# Mutating a nanobody against THO complex subunit 1-like isoform X1

The target is THO complex subunit 1-like isoform X1 from *Montipora capricornis*, possibly just one domain of it. All structures and outcomes here are computed, and none comes from a binding experiment.

Target sequence: MDLAQKTRKNEEQEMDKSSEAEALDQSFSYKSGTPSRDDVLLIAHELGTKWKMLGRVLDVSEPVLEQIEKDNDELSERCYKVLIRWQERFASEATYQRLAQALQHPPVDRAALAVKYCEKKTG

Starting nanobody: EVQLVESGGGLVQAGGSLRLSCAASGSISGILFMGWYRQAPGKQRVVVASIDSDGTPYYSNSVKGRFTISRDNAKNTVYLQMNSLKPEDTAVYYCWLLKRGNRQYWGQGTQVTVSS

Numbering runs sequentially along each chain, so it does not follow an antibody scheme.

The starting design sits across target helices and their adjoining loops. In CDR3, R100, G101, N102 and Q104 make polar contacts with the target's D59, R98 and Q101, while W96 and L98 pack against its H105 and R98. From CDR1, L32 and F33 rest on target D59 and V57, and Y58 of CDR2 lies against target M53 and P107. Framework residues Q44 and V47 reach the target's F28 and P106.

Each trial makes one mutation in the parent sequence, meaning the best design up to that point.

## Trial 1: N102K

The N102K mutant is predicted to be strongly affinity-reducing. In the parent, this CDR3 asparagine packs against target F90 and R98 and hydrogen-bonds to R98. With lysine, no reliable binding arrangement emerges. A likely reason is that it brings a positive charge next to an arginine and cannot accept a hydrogen bond through its side chain.

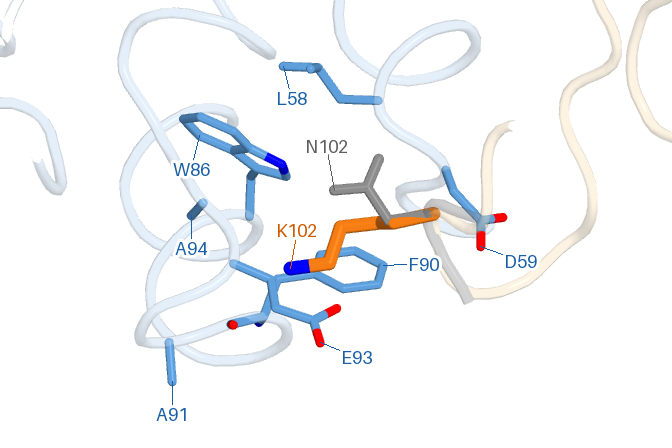
N102K overlaid on the parent's pose near target W86, F90 and E93, with the old side chain gray, the new one orange and target residues blue. Only one of the repeated predictions is pictured each time, with dashes for its possible hydrogen bonds; the discussion ignores those that don't recur across predictions.

## Trial 2: F33L

The predicted effect of F33L on affinity is detrimental. The CDR1 phenylalanine lies against V57 on a target helix, and the leucine variant cannot be placed with confidence. Leucine is still hydrophobic, so the ring's size and flat shape may be what counts.

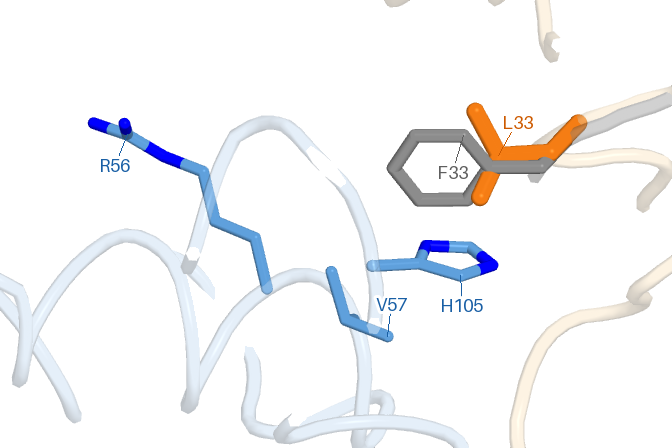
F33L laid onto the parent's pose, with target R56, V57 and H105.

## Trial 3: Y58K

Changing the binder's Y58 to lysine gives a decline in predicted binding. This CDR2 tyrosine covers target M53 and P107, whereas the lysine variant has no dependable pose. Aromatic rings pack well on methionine and proline, and a thin, charged chain is probably a poor substitute.

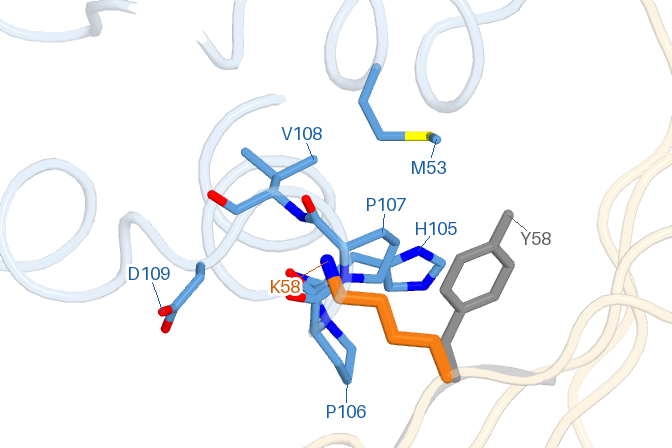
Y58K superimposed on the parent's pose, near target M53, P106 and P107.

## Trial 4: S50R

Placed in the parent sequence, S50R shifts predicted binding very unfavorably. The CDR2 serine only grazes target H105, and arginine leaves the docking uncertain. A light contact need not mean spare room: a long, charged side chain may simply not fit here.

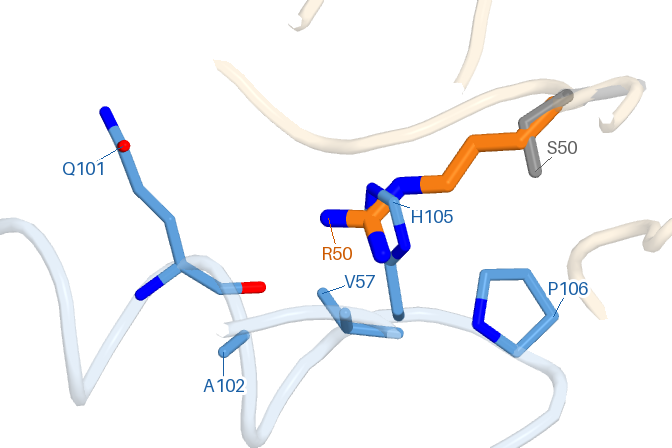
S50R overlaid on the parent's pose, with target V57, Q101 and H105.

## Trial 5: F33Y

With F33Y present, the binder's hold is expected to loosen. Tyrosine retains the ring that meets target V57, yet no convincing pose results. The added hydroxyl may be awkward against a nonpolar surface. Together with F33L, this suggests a close match to phenylalanine itself.

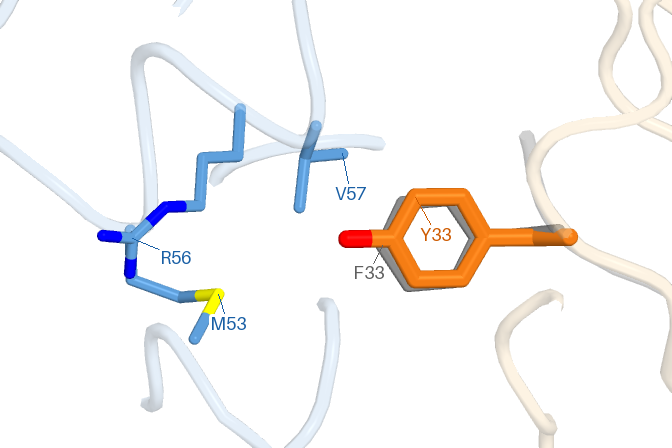
F33Y laid onto the parent's pose, beside target M53, R56 and V57.

## Trial 6: L32F

The L32F mutant comes out as affinity-reducing in the prediction. This CDR1 leucine rests against D59 in a target loop, and the phenylalanine variant has no well-defined placement. The ring could be too bulky, though that contact alone does not explain the result.

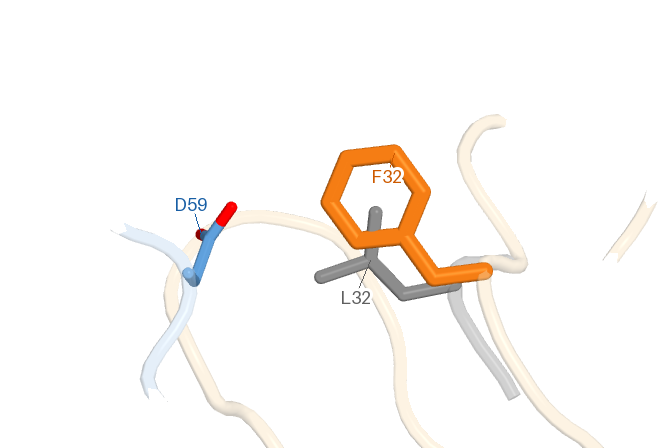
L32F superimposed on the parent's pose, next to target D59.

## Trial 7: W96Q

For W96Q, the computed effect on affinity is harmful. The tryptophan at the base of CDR3 packs on target H105, while the glutamine variant fails to settle into a clear pose. Presumably a small amide cannot replace the broad surface that the indole offers the histidine.

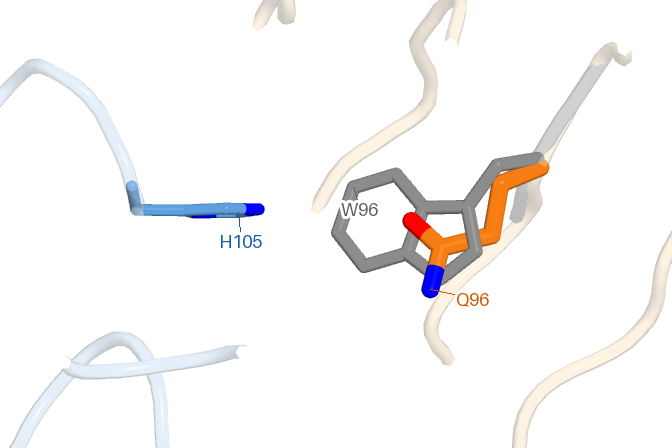
W96Q overlaid on the parent's pose, with target H105.

## Trial 8: G101V

The binder's G101 becomes valine, and predicted binding declines. This CDR3 glycine hydrogen-bonds to target D59 through its backbone, and the variant gives no trustworthy pose. Glycine allows backbone angles that a branched residue resists, so valine may distort the turn that presents this bond.

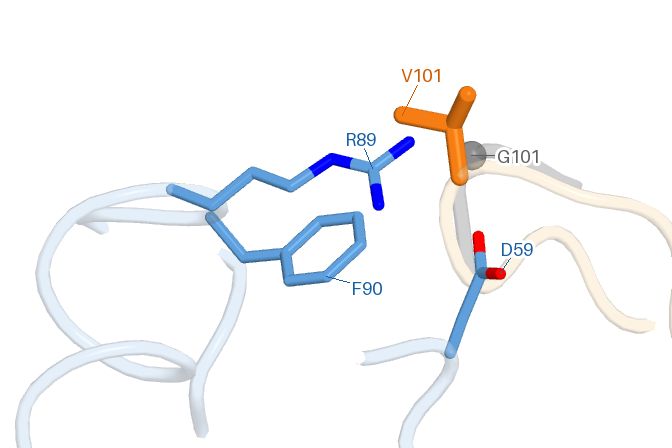
G101V laid onto the parent's pose, near target D59, R89 and F90.

## Trial 9: N102Q

Introducing N102Q shifts predicted binding favorably. Like asparagine, glutamine packs against target F90 and R98. It gives up the hydrogen bond to R98 and instead bonds to target W86 and the backbone of E93. The extra methylene plausibly brings the neutral amide within reach of these partners.

The pose also shifts, and the binder's framework Y37 gains a hydrogen bond to target Q101, so the benefit may not be purely local. N102Q is carried forward into the parent sequence.

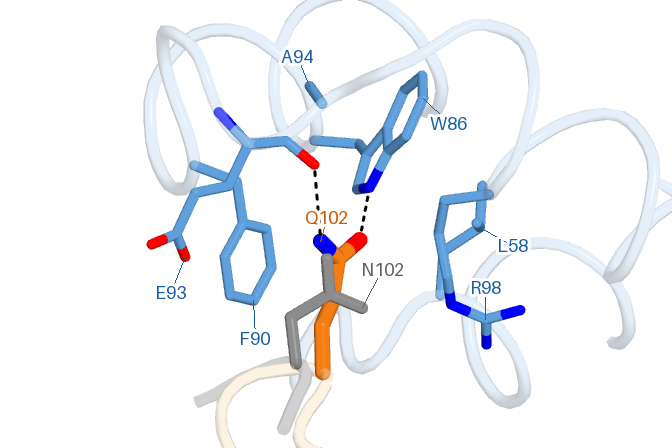
N102Q with target W86, F90, E93 and R98.

## Trial 10: Q104S

With Q104S in place, the modelled grip loosens sharply. The binder's Q104, late in CDR3, hydrogen-bonds to Q101 on a target helix. The serine variant yields no reliable complex. Serine can form hydrogen bonds too, but is probably too short to span this gap.

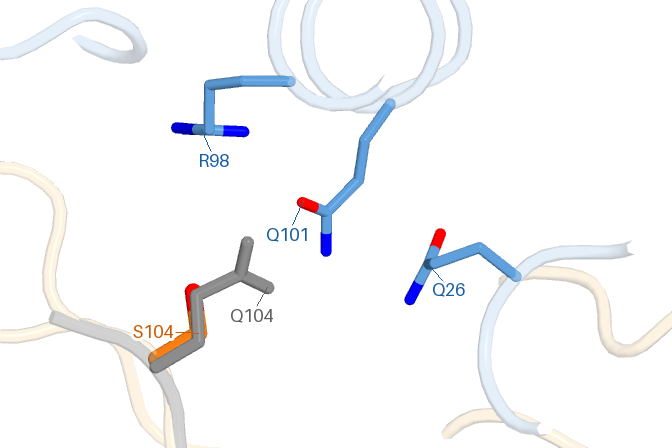
Q104S superimposed on the parent's pose, with target Q26, R98 and Q101.

## Trial 11: R100G

Prediction classes the R100G mutant as strongly affinity-reducing. The CDR3 arginine packs against target D59 and forms a salt bridge with it. Glycine can supply neither interaction, and the binder's position becomes uncertain. Extra flexibility in the loop may add to the cost.

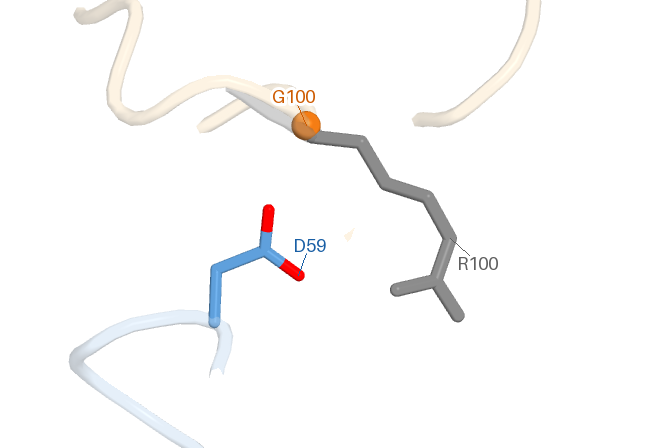
R100G overlaid on the parent's pose, beside target D59.

## Trial 12: F33R

The expected effect of F33R on affinity is severely detrimental. In the current parent, F33 touches target H105 as well as V57. No credible pose emerges with arginine, which would likely bury a charge where a nonpolar ring used to sit.

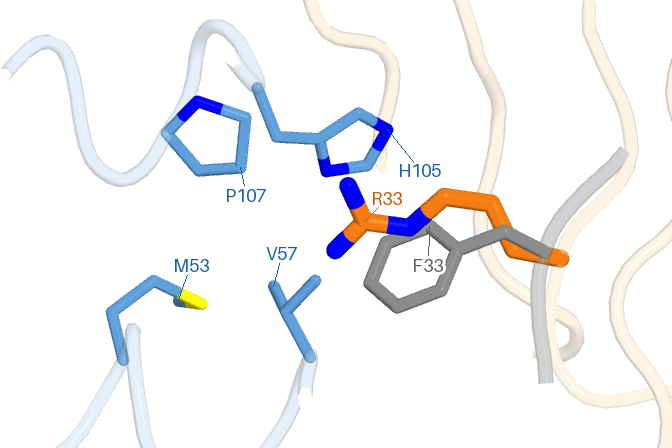
F33R laid onto the parent's pose, with target M53, V57, H105 and P107.

## Trial 13: R100L

Swapping the binder's R100 for leucine brings a steep decline in predicted binding. Leucine could offer some packing against target D59 but no salt bridge, and the variant lacks a dependable pose. Since glycine also fares badly, the positive charge and reach of arginine seem to be the important features.

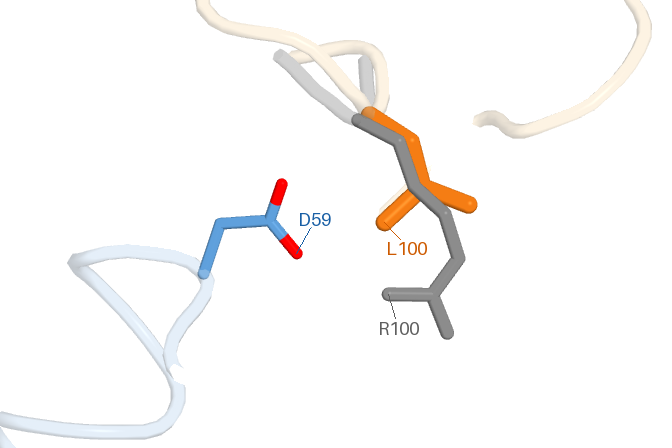
R100L superimposed on the parent's pose, next to target D59.

## Trial 14: G101V

Placed in the parent that now carries Q102, G101V shifts computed binding very unfavorably. The glycine backbone still bonds to target D59 in this parent, and valine again leaves the pose unresolved. Seeing this in both backgrounds supports the idea that the turn needs glycine's small size or conformational freedom.

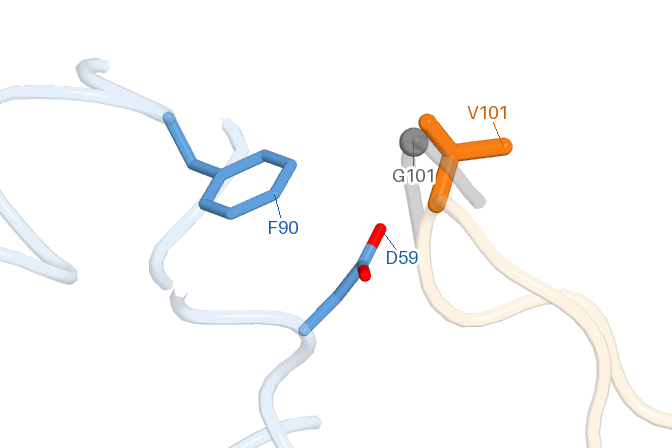
G101V with target D59 and F90.

## Trial 15: Q102Y

With Q102Y present, the binder's hold is predicted to loosen greatly. Glutamine bonds to target W86 and the E93 backbone while packing on F90 and R98, but tyrosine gives no secure placement. Despite the aromatic neighbors, this site appears to prefer a slim, neutral amide to either a bulky ring or lysine's charge.

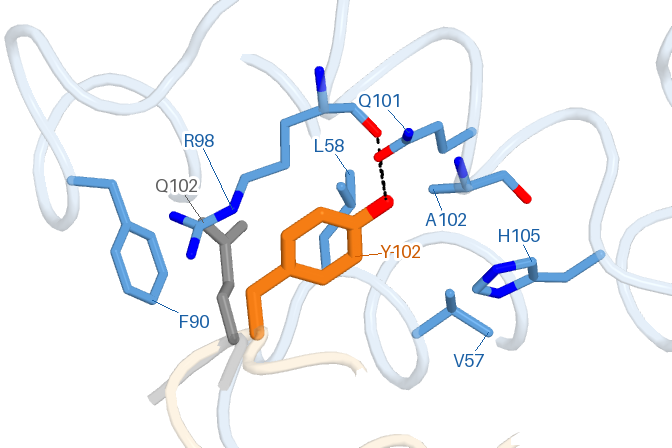
Q102Y with target L58, F90, R98 and Q101.

## Trial 16: Q104W

The Q104W mutant is modelled as strongly affinity-reducing. Tryptophan replaces the amide that bonds to target Q101, and no clear pose is found. With both serine and tryptophan doing poorly, the position probably depends on glutamine's particular length and hydrogen-bonding geometry.

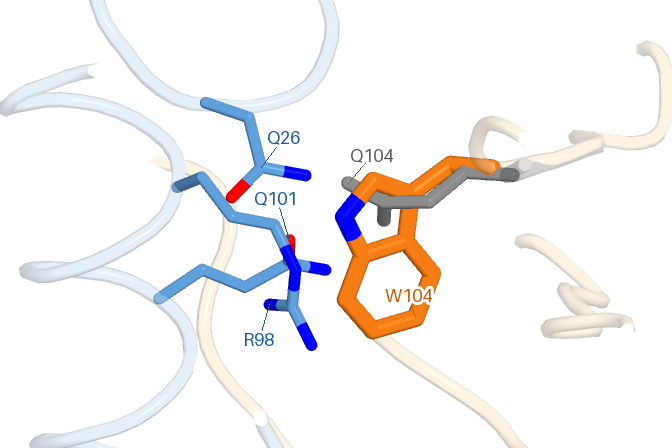
Q104W overlaid on the parent's pose, with target Q26, R98 and Q101.

## Trial 17: L98I

The predicted effect of L98I on affinity is beneficial. The binder's L98, in CDR3, packs against the target's R98, whereas isoleucine only brushes it, and the pose shifts. Reduced contact does not itself explain a gain. Branching nearer the backbone might steady the loop or let its neighbors seat better. L98I joins the parent sequence.

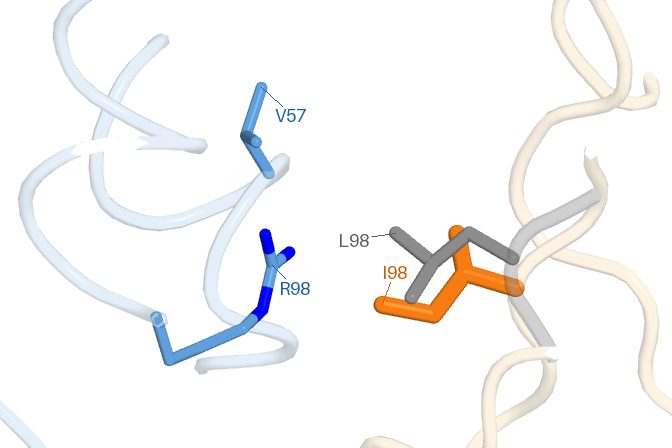
L98I with target V57 and R98.

## Trial 18: Y58N

Changing the binder's Y58 to asparagine causes a large drop in predicted binding. In this parent the tyrosine packs on target P107, and the asparagine variant cannot be docked convincingly. As with lysine, the likely problem is the loss of a flat ring against the proline.

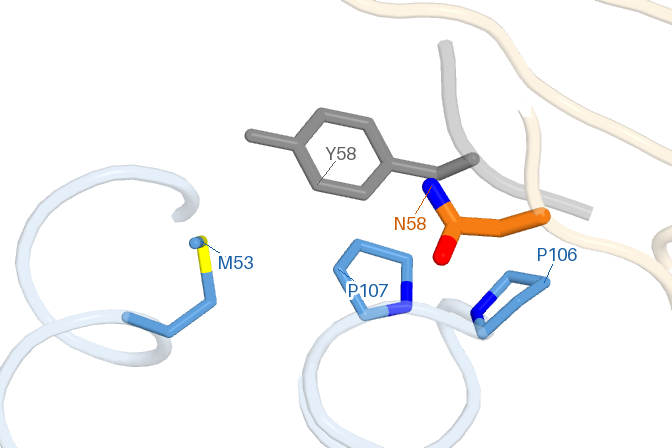
Y58N with target M53, P106 and P107.

## The resulting design

The best design overall carries N102Q and L98I: EVQLVESGGGLVQAGGSLRLSCAASGSISGILFMGWYRQAPGKQRVVVASIDSDGTPYYSNSVKGRFTISRDNAKNTVYLQMNSLKPEDTAVYYCWLIKRGQRQYWGQGTQVTVSS

It is predicted to bind far better than the starting nanobody, although its modelled interface is only moderately confident. In this complex the binder's S50 packs on and hydrogen-bonds to target H105, and V47 still lies against target P106.

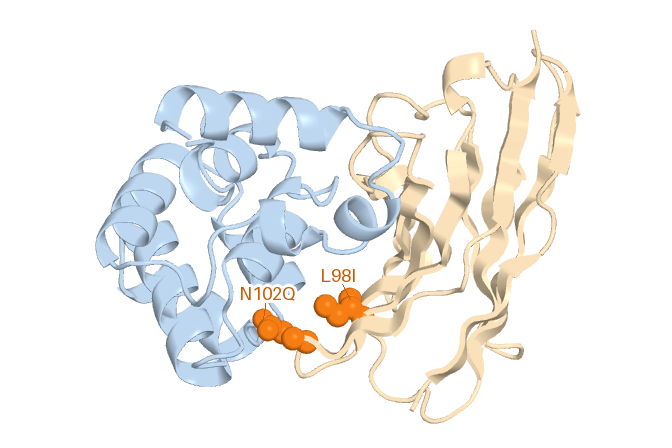
The whole final complex, with the target pale blue, the binder pale orange and the side chains that differ from the start as orange spheres.

## What this target wants from a binder

The predictions favor precise polar contacts from CDR3. Around the target's D59, that means arginine at binder position 100 for the salt bridge and glycine at 101 for the backbone hydrogen bond. Glutamine is preferred at 102, where it reaches target W86 and E93, and at 104, where it joins binder Y37 in bonding to target Q101.

The target's V57, H105 and P107 appear to want aromatic cover, supplied by binder F33, W96 and Y58. Nearby, the models favor a small serine at binder position 50, leucine over phenylalanine at 32, and isoleucine over leucine at 98.

On these predictions, avoid adding positive charge at binder positions 33, 50, 58 or 102, removing it at 100, or putting extra bulk at 101. Large rings at 102 and 104 are disfavored, as is shortening 104 or giving up the aromatic side chains. Both predicted gains come from subtle changes in length or branching that keep the side chain's chemistry, but F33Y shows that even a conservative mutation can be costly.